The target was dihydrofolate reductase, the enzyme that reduces dihydrofolate to tetrahydrofolate. Its site combined nonpolar residues such as L28, F31, F50 and I94 with polar and charged ones such as R19, K32, K45 and S49, and included a loop carrying P51, S52, L54 and P55.

Target sequence: MISFHLARADNGVIGVDGRLPWHLPADLKRFKAQTMGKPMIMGRKTFESFPSPLPGRRHIVLTRDAAWRRDGAEVATSVDAALALAGEGDVAVIGGAEIFALFLPLADRIELTEVHLSPGGDATVPPFGPEWRETAREDHPADGDRPAHSFVTLERRA

The binder was a 70-residue minibinder that met this site with two helices and the loop between them.

Starting design: NIEAQNARDRAEIPQVRRNMALARRMYEAAARRGAGDPDIREHMYFVPIFLYIMGEDLMDVQRELRERNQ

The two are predicted to dock like this:
């Protein structure tokens, strides 16, 4: 099972004035729970956002640079090589945008956090296409300075 | 053995704290560079995830050390 794990605002924006436009501890907790015990596939920039690897899960880094190495990273130079490193079982794809694009044809499931804001912003992520069917939704109202949000599962249509 | 576990846990605490402090500096540096930089979006999203996960692990280690040494 190949699953995507990402969050975005309703209009696709993820940044306003160089800041994340939300503070959402429930999403951080969900990310921890959903990725624990799974190999994670990511790009170099995502891996380099972590000062050290996250405990309890493998980090598979897809890069074109075969000489790139870092402690705690299993390096792959192709989609097929990354999947071979992951092995059989569930695999989490965590981004960034280029990595999602490469794996989208192969993904079985999307674990999407919808943050119910429509901020002005300079970066957007487009919606997933009609080949994706919503199979689960958990809606959460706004609470103090935390925005309303939904945890959504999308599965590929048969 | 308890003594070996305590030694590993005590060594882990300062390492985790240093890495969390580095993550905070990376977040602040990314925010100063401003909007429109794709690398900033990556850091702005993933640094909070790092801080949350490592903070939870740190609290667990500290709690276990206290309970073992009561």
């Amino acid at each position: 099972m190949i699953s995507f794990h990402l969050a975005r605002a309703d209009n696709g924006v993820i940044g306003v004035d160089g800041r994340l436009p939300w503070h959402l501890p429930a999403d951080l907790k969900r990310f921890k729970a959903q990725t624990m015990g799974k190999p994670m596939i990511m790009g170099r920039k995502t891996f380099e956002s972590f000062p050290s690897p996250l405990p309890g899960r493998r980090h598979i880094v897809l890069t074109r640079d075969a000489a790139w190495r870092r402690d705690g990273a299993e390096v792959a130079t192709s989609v097929d090589a990354a999947l071979a490193l992951a092995g059989e079982g569930d695999v989490a794809v965590i981004g960034g945008a280029e990595i999602f694009a490469l794996f989208l044809p192969l993904a079985d499931r999307i674990e999407l956090t919808e943050v119910h804001l429509s901020p002005g912003g300079d970066a957007t992520v487009p919606p997933f296409g009609p080949e994706w069917r919503e199979t689960a939704r958990e809606d959460h109202p706004a609470d103090g300075d935390r925005p309303a949000h939904s945890f959504v599962t999308l599965e590929r249509r048969a | 053995n308890i003594e070996a576990q305590n030694a590993r846990d005590r060594a882990e605490i300062p390492q985790v704290r240093r890495n969390m402090a580095l993550a905070r500096r990376m977040y602040e540096a990314a925010a100063r560079r401003g909007a429109g930089d794709p690398d900033i979006r990556e850091h702005m999203y993933f640094v909070p995830i790092f801080l949350y996960i490592m903070g939870e692990d740190l609290m667990d280690v500290q709690r276990e050390l206290r309970e073992r040494n009561q």

All structures and binding changes described here were computed from predicted interfaces, and none was measured. Each trial was built on and compared with the current lead, initially the starting design.

## Trial 1: N19L and R41L

Together, N19L and R41L were predicted to weaken binding greatly. In the binder's first helix, N19 had touched target P51 and hydrogen-bonded to S52, while R41 in the second helix lay against target I14 and A123. Leucine's side chain cannot form hydrogen bonds, which may have mattered, but the variant could not be placed reliably and neither substitution was tested alone.

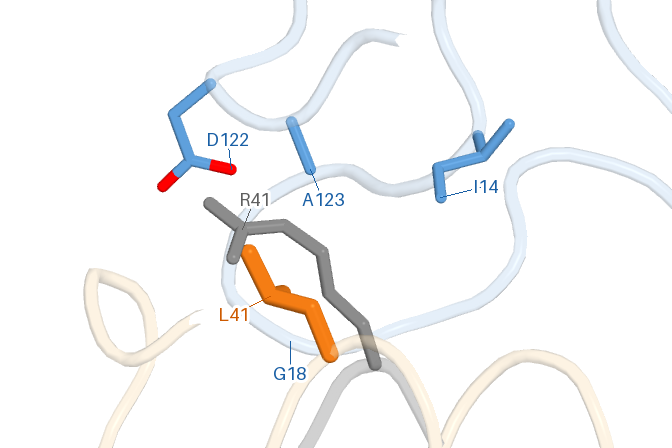
Binder R41L is shown near target I14, G18, D122 and A123, with the old side chain gray, the new one orange and target residues blue. Dashes in these pictures mark polar contacts in a single prediction; the discussion ignores those that don't recur across predictions.

## Trial 2: M44D

M44D was computed to be highly unfavorable. The binder's methionine, in the second helix, had rested against target loop residues G18 and R19. No dependable complex emerged with aspartate, whose short, charged side chain probably could not replace that packing, even with an arginine nearby.

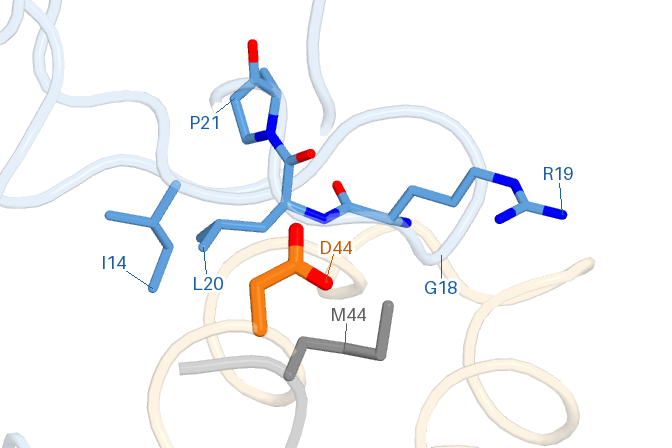
Binder M44D is overlaid on the earlier pose beside target G18, R19 and L20.

## Trial 3: F50I

With F50I, the binder was predicted to bind much more weakly. Its second-helix phenylalanine had fitted against the target's own F50, along with P51, S52 and L54. The variant's placement was uncertain, but the result suggested that a short, branched hydrophobe could not cover this surface as the ring did.

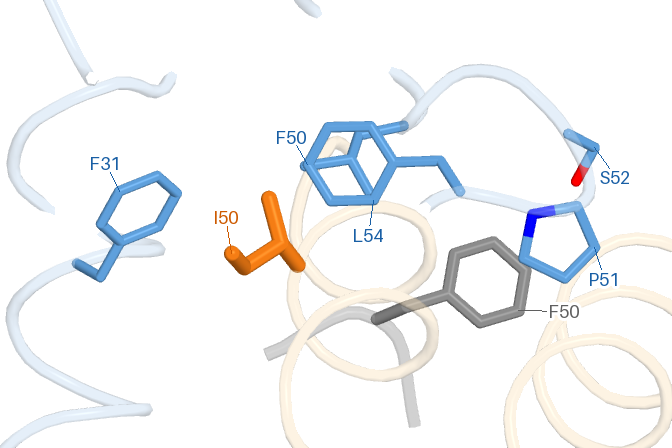
Binder F50I is overlaid on the earlier pose among target F50, P51, S52 and L54.

## Trial 4: F46N and I49M

The pair F46N and I49M was predicted to destabilize the complex severely. Along the binder's second helix, F46 had nestled among target F31, T46, F50 and I94, and I49 had also met target F31. Putting a small amide in that largely nonpolar pocket was a plausible cause, although the methionine may have contributed and no trustworthy structure was obtained.

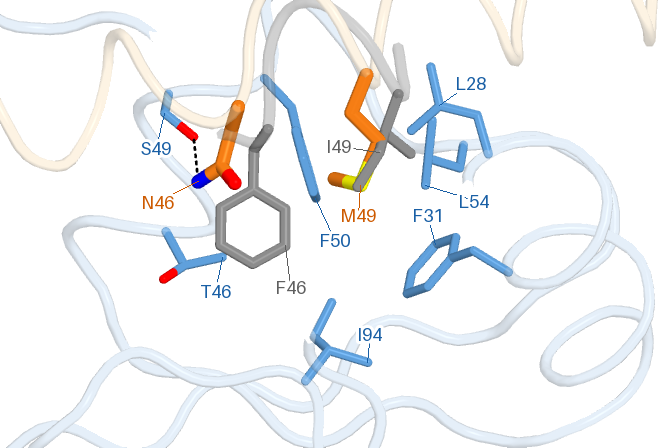
Binder F46N and I49M appear with target F31, T46, F50 and I94.

## Trial 5: M44Q

M44Q was predicted to impair binding sharply. Glutamine is uncharged and close to methionine in length, yet the model found no convincing arrangement for this variant. Taken with M44D, this suggested that the binder's contact with target G18 and R19 depended on nonpolar character.

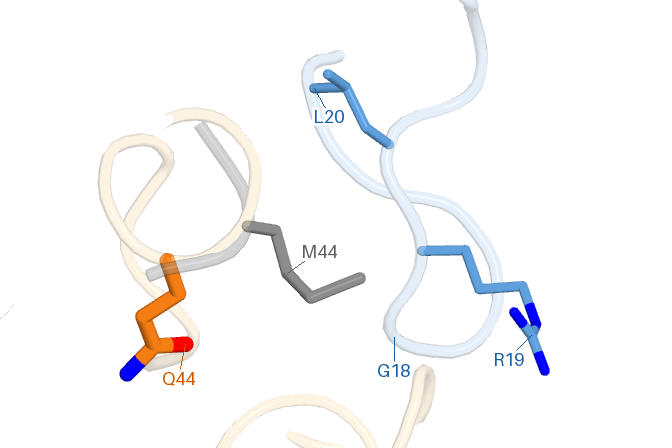
Binder M44Q is superimposed on the earlier pose next to target G18, R19 and L20.

## Trial 6: M26H and Y52F

Combining M26H with Y52F was computed to be strongly unfavorable. Binder M26, in the first helix, had touched target S49 and P51, and binder Y52, in the second, had lain along target L28, K29 and K32. One substitution replaced a flexible chain with a polar ring, and the other removed a hydroxyl. Their effects could not be separated here, and the binding geometry was unresolved.

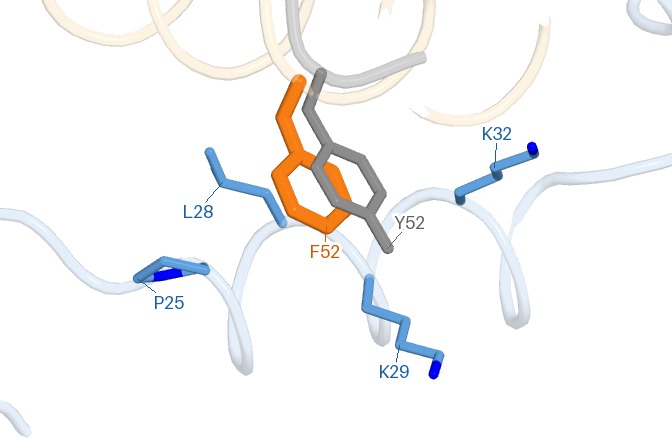
Binder Y52F is drawn with target P25, L28, K29 and K32.

## Trial 7: Y52E

The Y52E variant was predicted to bind far more weakly and could not be positioned with confidence. Glutamate might seem a natural partner for target K29 and K32. However, lysine also has a long hydrocarbon stem, and the binder's aromatic ring probably gained more from those stems and target L28 than an exposed charge pair could supply.

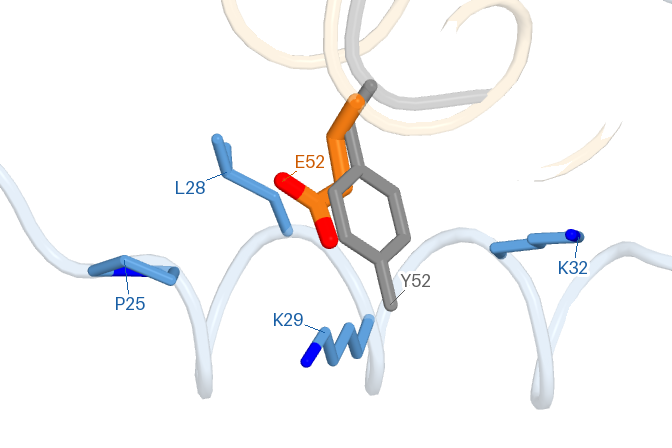
Binder Y52E is shown beside target L28, K29 and K32.

## Trial 8: F50N and Y52F

F50N with Y52F was predicted to weaken binding drastically, leaving no reliable model of the complex. Binder position 52 kept its ring, but position 50 lost the one that had covered target F50, P51, S52 and L54. In light of F50I, that loss was the likelier cause, though this trial did not isolate it.

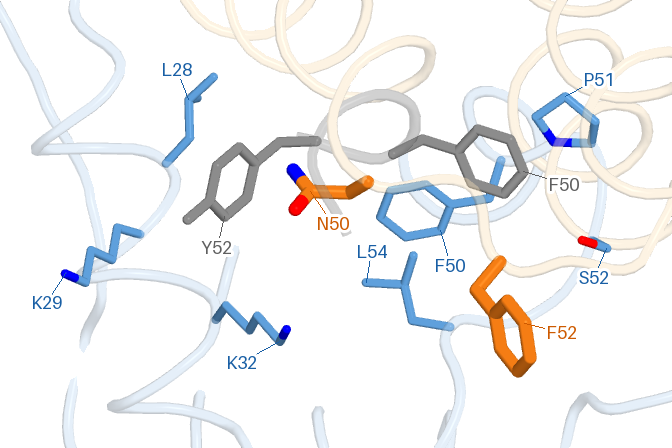
Binder F50N and Y52F are overlaid on the earlier pose near target L28, K32, F50 and L54.

## Trial 9: N19F and I49M

Introducing N19F and I49M was predicted to impair binding heavily. Phenylalanine could not reproduce the hydrogen bond from binder N19 to target S52, and methionine reshaped the side chain facing target F31. Either could have been responsible, and the variant's orientation was too uncertain to interpret. The starting design remained the current lead.

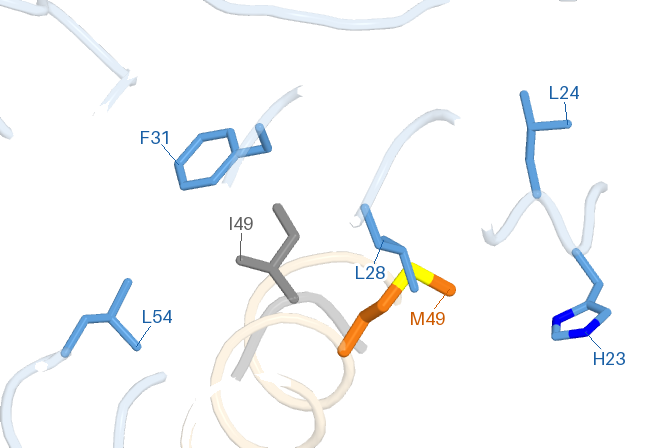
Binder I49M appears near target L28, F31 and L54.

## Trial 10: D57H

D57H was predicted to strengthen binding greatly. Aspartate, toward the far end of the binder's second helix, had only grazed target P55, whereas histidine settled against it. Binder I53 also gained contacts with target F31 and R57. A largely neutral ring probably suited the nonpolar face of proline better than a carboxylate did, and may have helped seat the neighboring helical turn. This variant became the current lead.

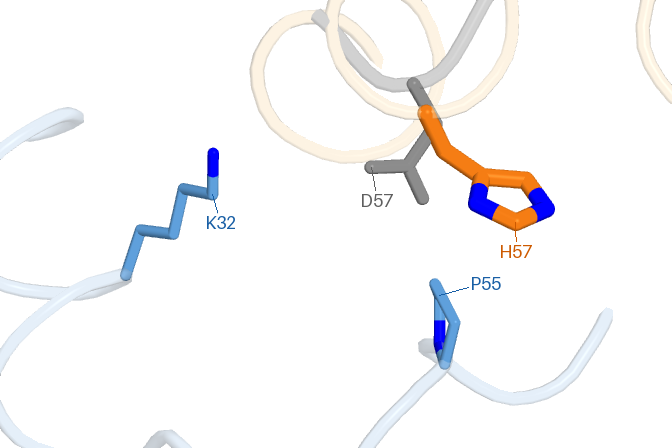
Binder D57H is drawn with target K32 and P55.

## Trial 11: N19D and P48S

N19D and P48S together were predicted to stabilize the complex. In the current lead, binder N19 touched target P51 but no longer hydrogen-bonded to S52, while aspartate did both. Binder P48 had leaned on target L28, and serine only brushed target L20 and L28, although removing a proline may have relaxed the second helix.

Elsewhere, binder A35 met target R19, and binder E42 and H43 formed hydrogen bonds to the target's A97 backbone and S49, respectively. Binder I40 left target G18, and E42 lost its contact with target K45 and its hydrogen bond to T46. Neither substitution could be credited alone, and both were carried forward with D57H.

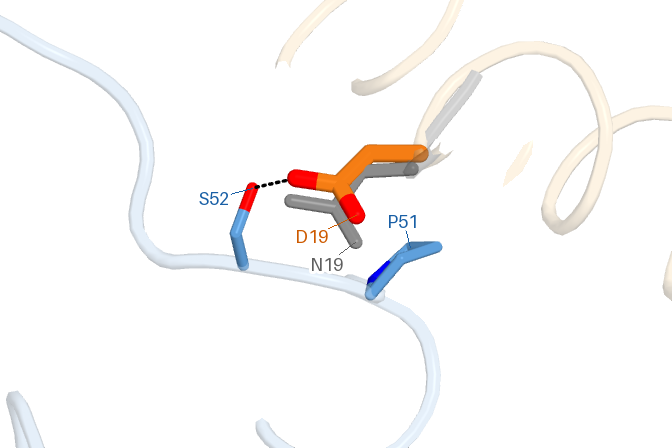
Binder N19D is shown next to target P51 and S52.

## Trial 12: M26L

M26L was predicted to leave binding essentially unchanged. The binder's methionine had reached target S49 and P51, while leucine kept only P51. Nonpolar contact with the proline appeared sufficient, and the current lead retained M26.

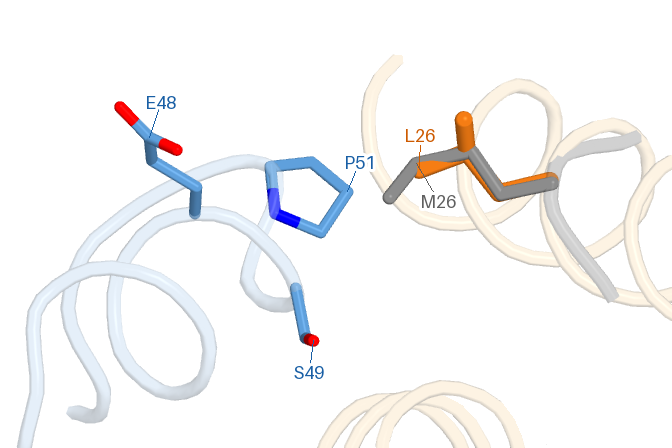
Binder M26L appears beside target E48, S49 and P51.

## Trial 13: M44I and I53R

The combination of M44I and I53R was computed to be very unfavorable and gave no credible bound structure. In the current lead, binder M44 contacted target R19 and L20, and binder I53 sat among target F31, K32, L54 and P55. Arginine may have put a positive charge in a mostly nonpolar patch beside a lysine, but a poor fit of branched isoleucine at position 44 was also possible.

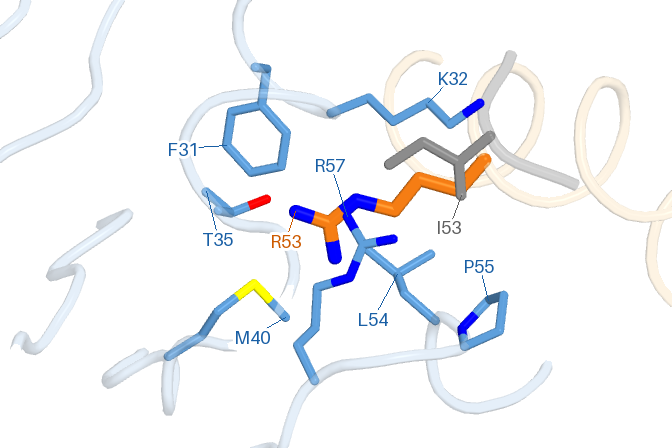
Binder I53R is superimposed on the earlier pose among target F31, K32, L54, P55 and R57.

## Trial 14: E28D

E28D was computed to be roughly neutral. Glutamate in the binder's first helix had formed a salt bridge with target R19, which the shorter aspartate scarcely reached. The bridge apparently contributed little, as is common for charge pairs on a surface, and the substitution was not kept.

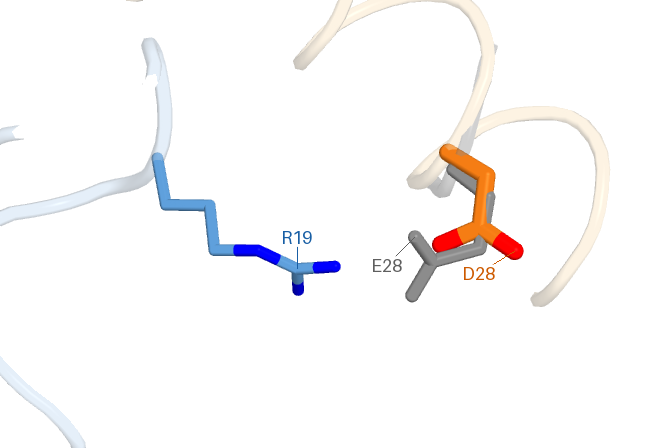
Binder E28D is drawn with target R19.

## Trial 15: A35Q

The A35Q variant was predicted to bind about as tightly as the current lead. Alanine in the binder's loop had touched target R19 and shared a backbone hydrogen bond with G18. Glutamine lay along target G18, R19 and L20 and hydrogen-bonded to their backbone. The added contacts did not explain the flat result, though the cost of ordering and desolvating glutamine may have offset them. A35 stayed.

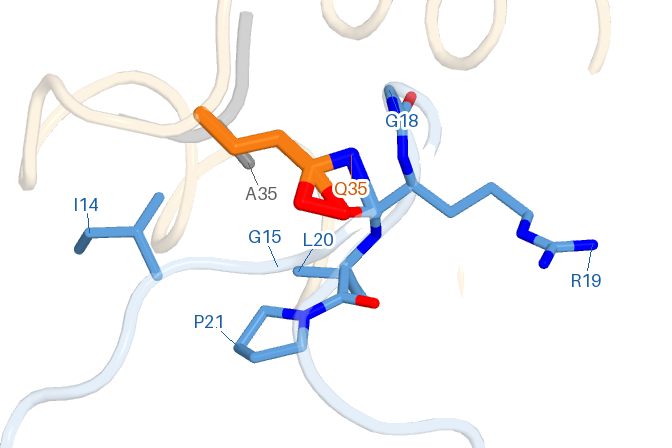
Binder A35Q is shown alongside target G18, R19 and L20.

## Trial 16: F46I

F46I was predicted to weaken binding. The binder's phenylalanine had contacted target T46, F50 and I94, whereas isoleucine met T46, S49 and F50 without reaching I94. Binder A35 and I53 also lost touch with target R19 and P55, respectively, and binder E42 lost its hydrogen bond to target A97. The smaller side chain seemed to underfill the pocket and shift the interface, and it was set aside.

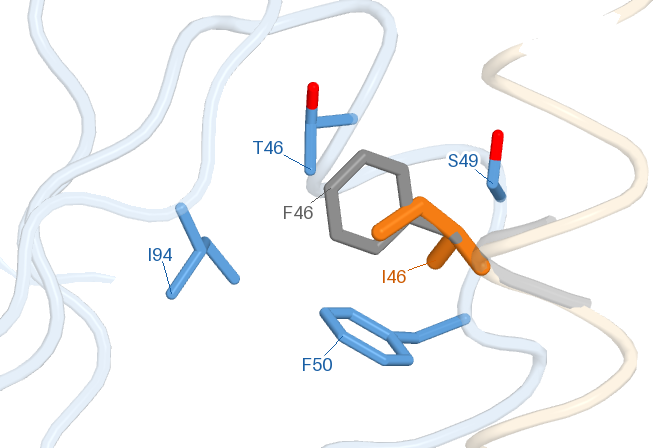
Binder F46I appears among target T46, S49, F50 and I94.

## Trial 17: Y52F

On its own, Y52F made no appreciable difference to predicted binding and was not adopted. Phenylalanine preserved the binder's contacts with target L28 and K29 while giving up K32. Set against Y52E, this suggested that the ring mattered more than the hydroxyl. It also pointed toward M26H and F50N as the liabilities in trials 6 and 8, although those were built on an earlier lead.

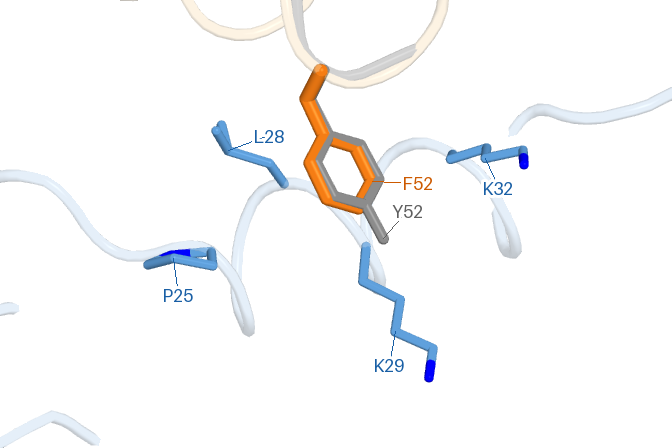
Binder Y52F is shown near target L28, K29 and K32.

## Trial 18: M44L and F50M

Pairing M44L with F50M was predicted to impair binding. Leucine maintained the binder's contacts with target R19 and L20. Methionine still met target F50, P51 and L54 but missed S52, and binder E42 lost its hydrogen bond to target A97. Removing the ring was a plausible cause, consistent with the other substitutions at position 50, but M44L could not be excluded. Neither was carried forward.

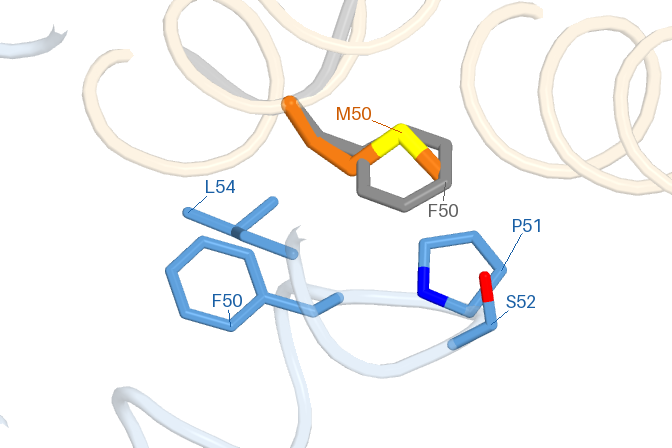
Binder F50M is drawn with target F50, P51, S52 and L54.

## What the predictions favored

The best design overall came from trial 11 and carried N19D, P48S and D57H. It was predicted to bind much more tightly than the starting design, with a confidently modelled interface.

Final design: NIEAQNARDRAEIPQVRRDMALARRMYEAAARRGAGDPDIREHMYFVSIFLYIMGEHLMDVQRELRERNQ

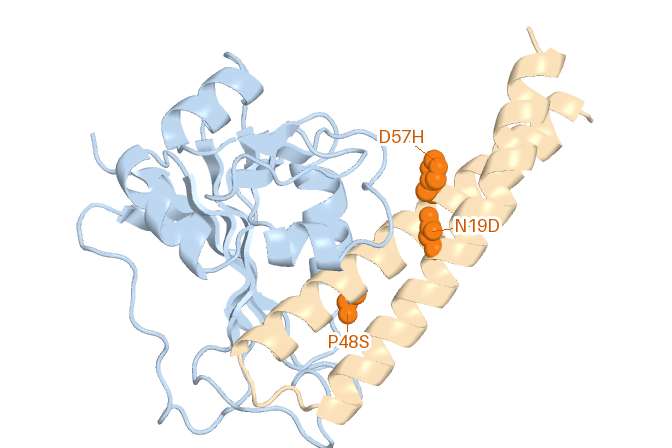
The whole final complex is shown with the target pale blue, the binder pale orange and the side chains from N19D, P48S and D57H as orange spheres.

The predictions favored a largely nonpolar face on the binder's second helix. It offered phenylalanine at position 46 to reach target I94, phenylalanine at 50 to cover the target's F50 to L54 stretch, and an aromatic ring at 52 against target L28 and K29. Binder M44 suited the target loop around R19, and histidine at 57, against target P55, gave the clearest single predicted gain. Binder I49 and I53 both met target F31, but were varied only in pairs.

Around that face, the predictions favored binder D19, hydrogen-bonded to target S52, in combination with S48. They tolerated leucine at binder position 26 and were indifferent to losing the salt bridge at 28 or adding hydrogen bonds at 35. They argued against replacing the rings at 46 or 50 with smaller side chains, and against polar residues at 44 or acidic ones at 52 and 57. Less directly, paired substitutions cautioned against bulky hydrophobes at 19, histidine at 26, methionine at 49 and arginine at 53.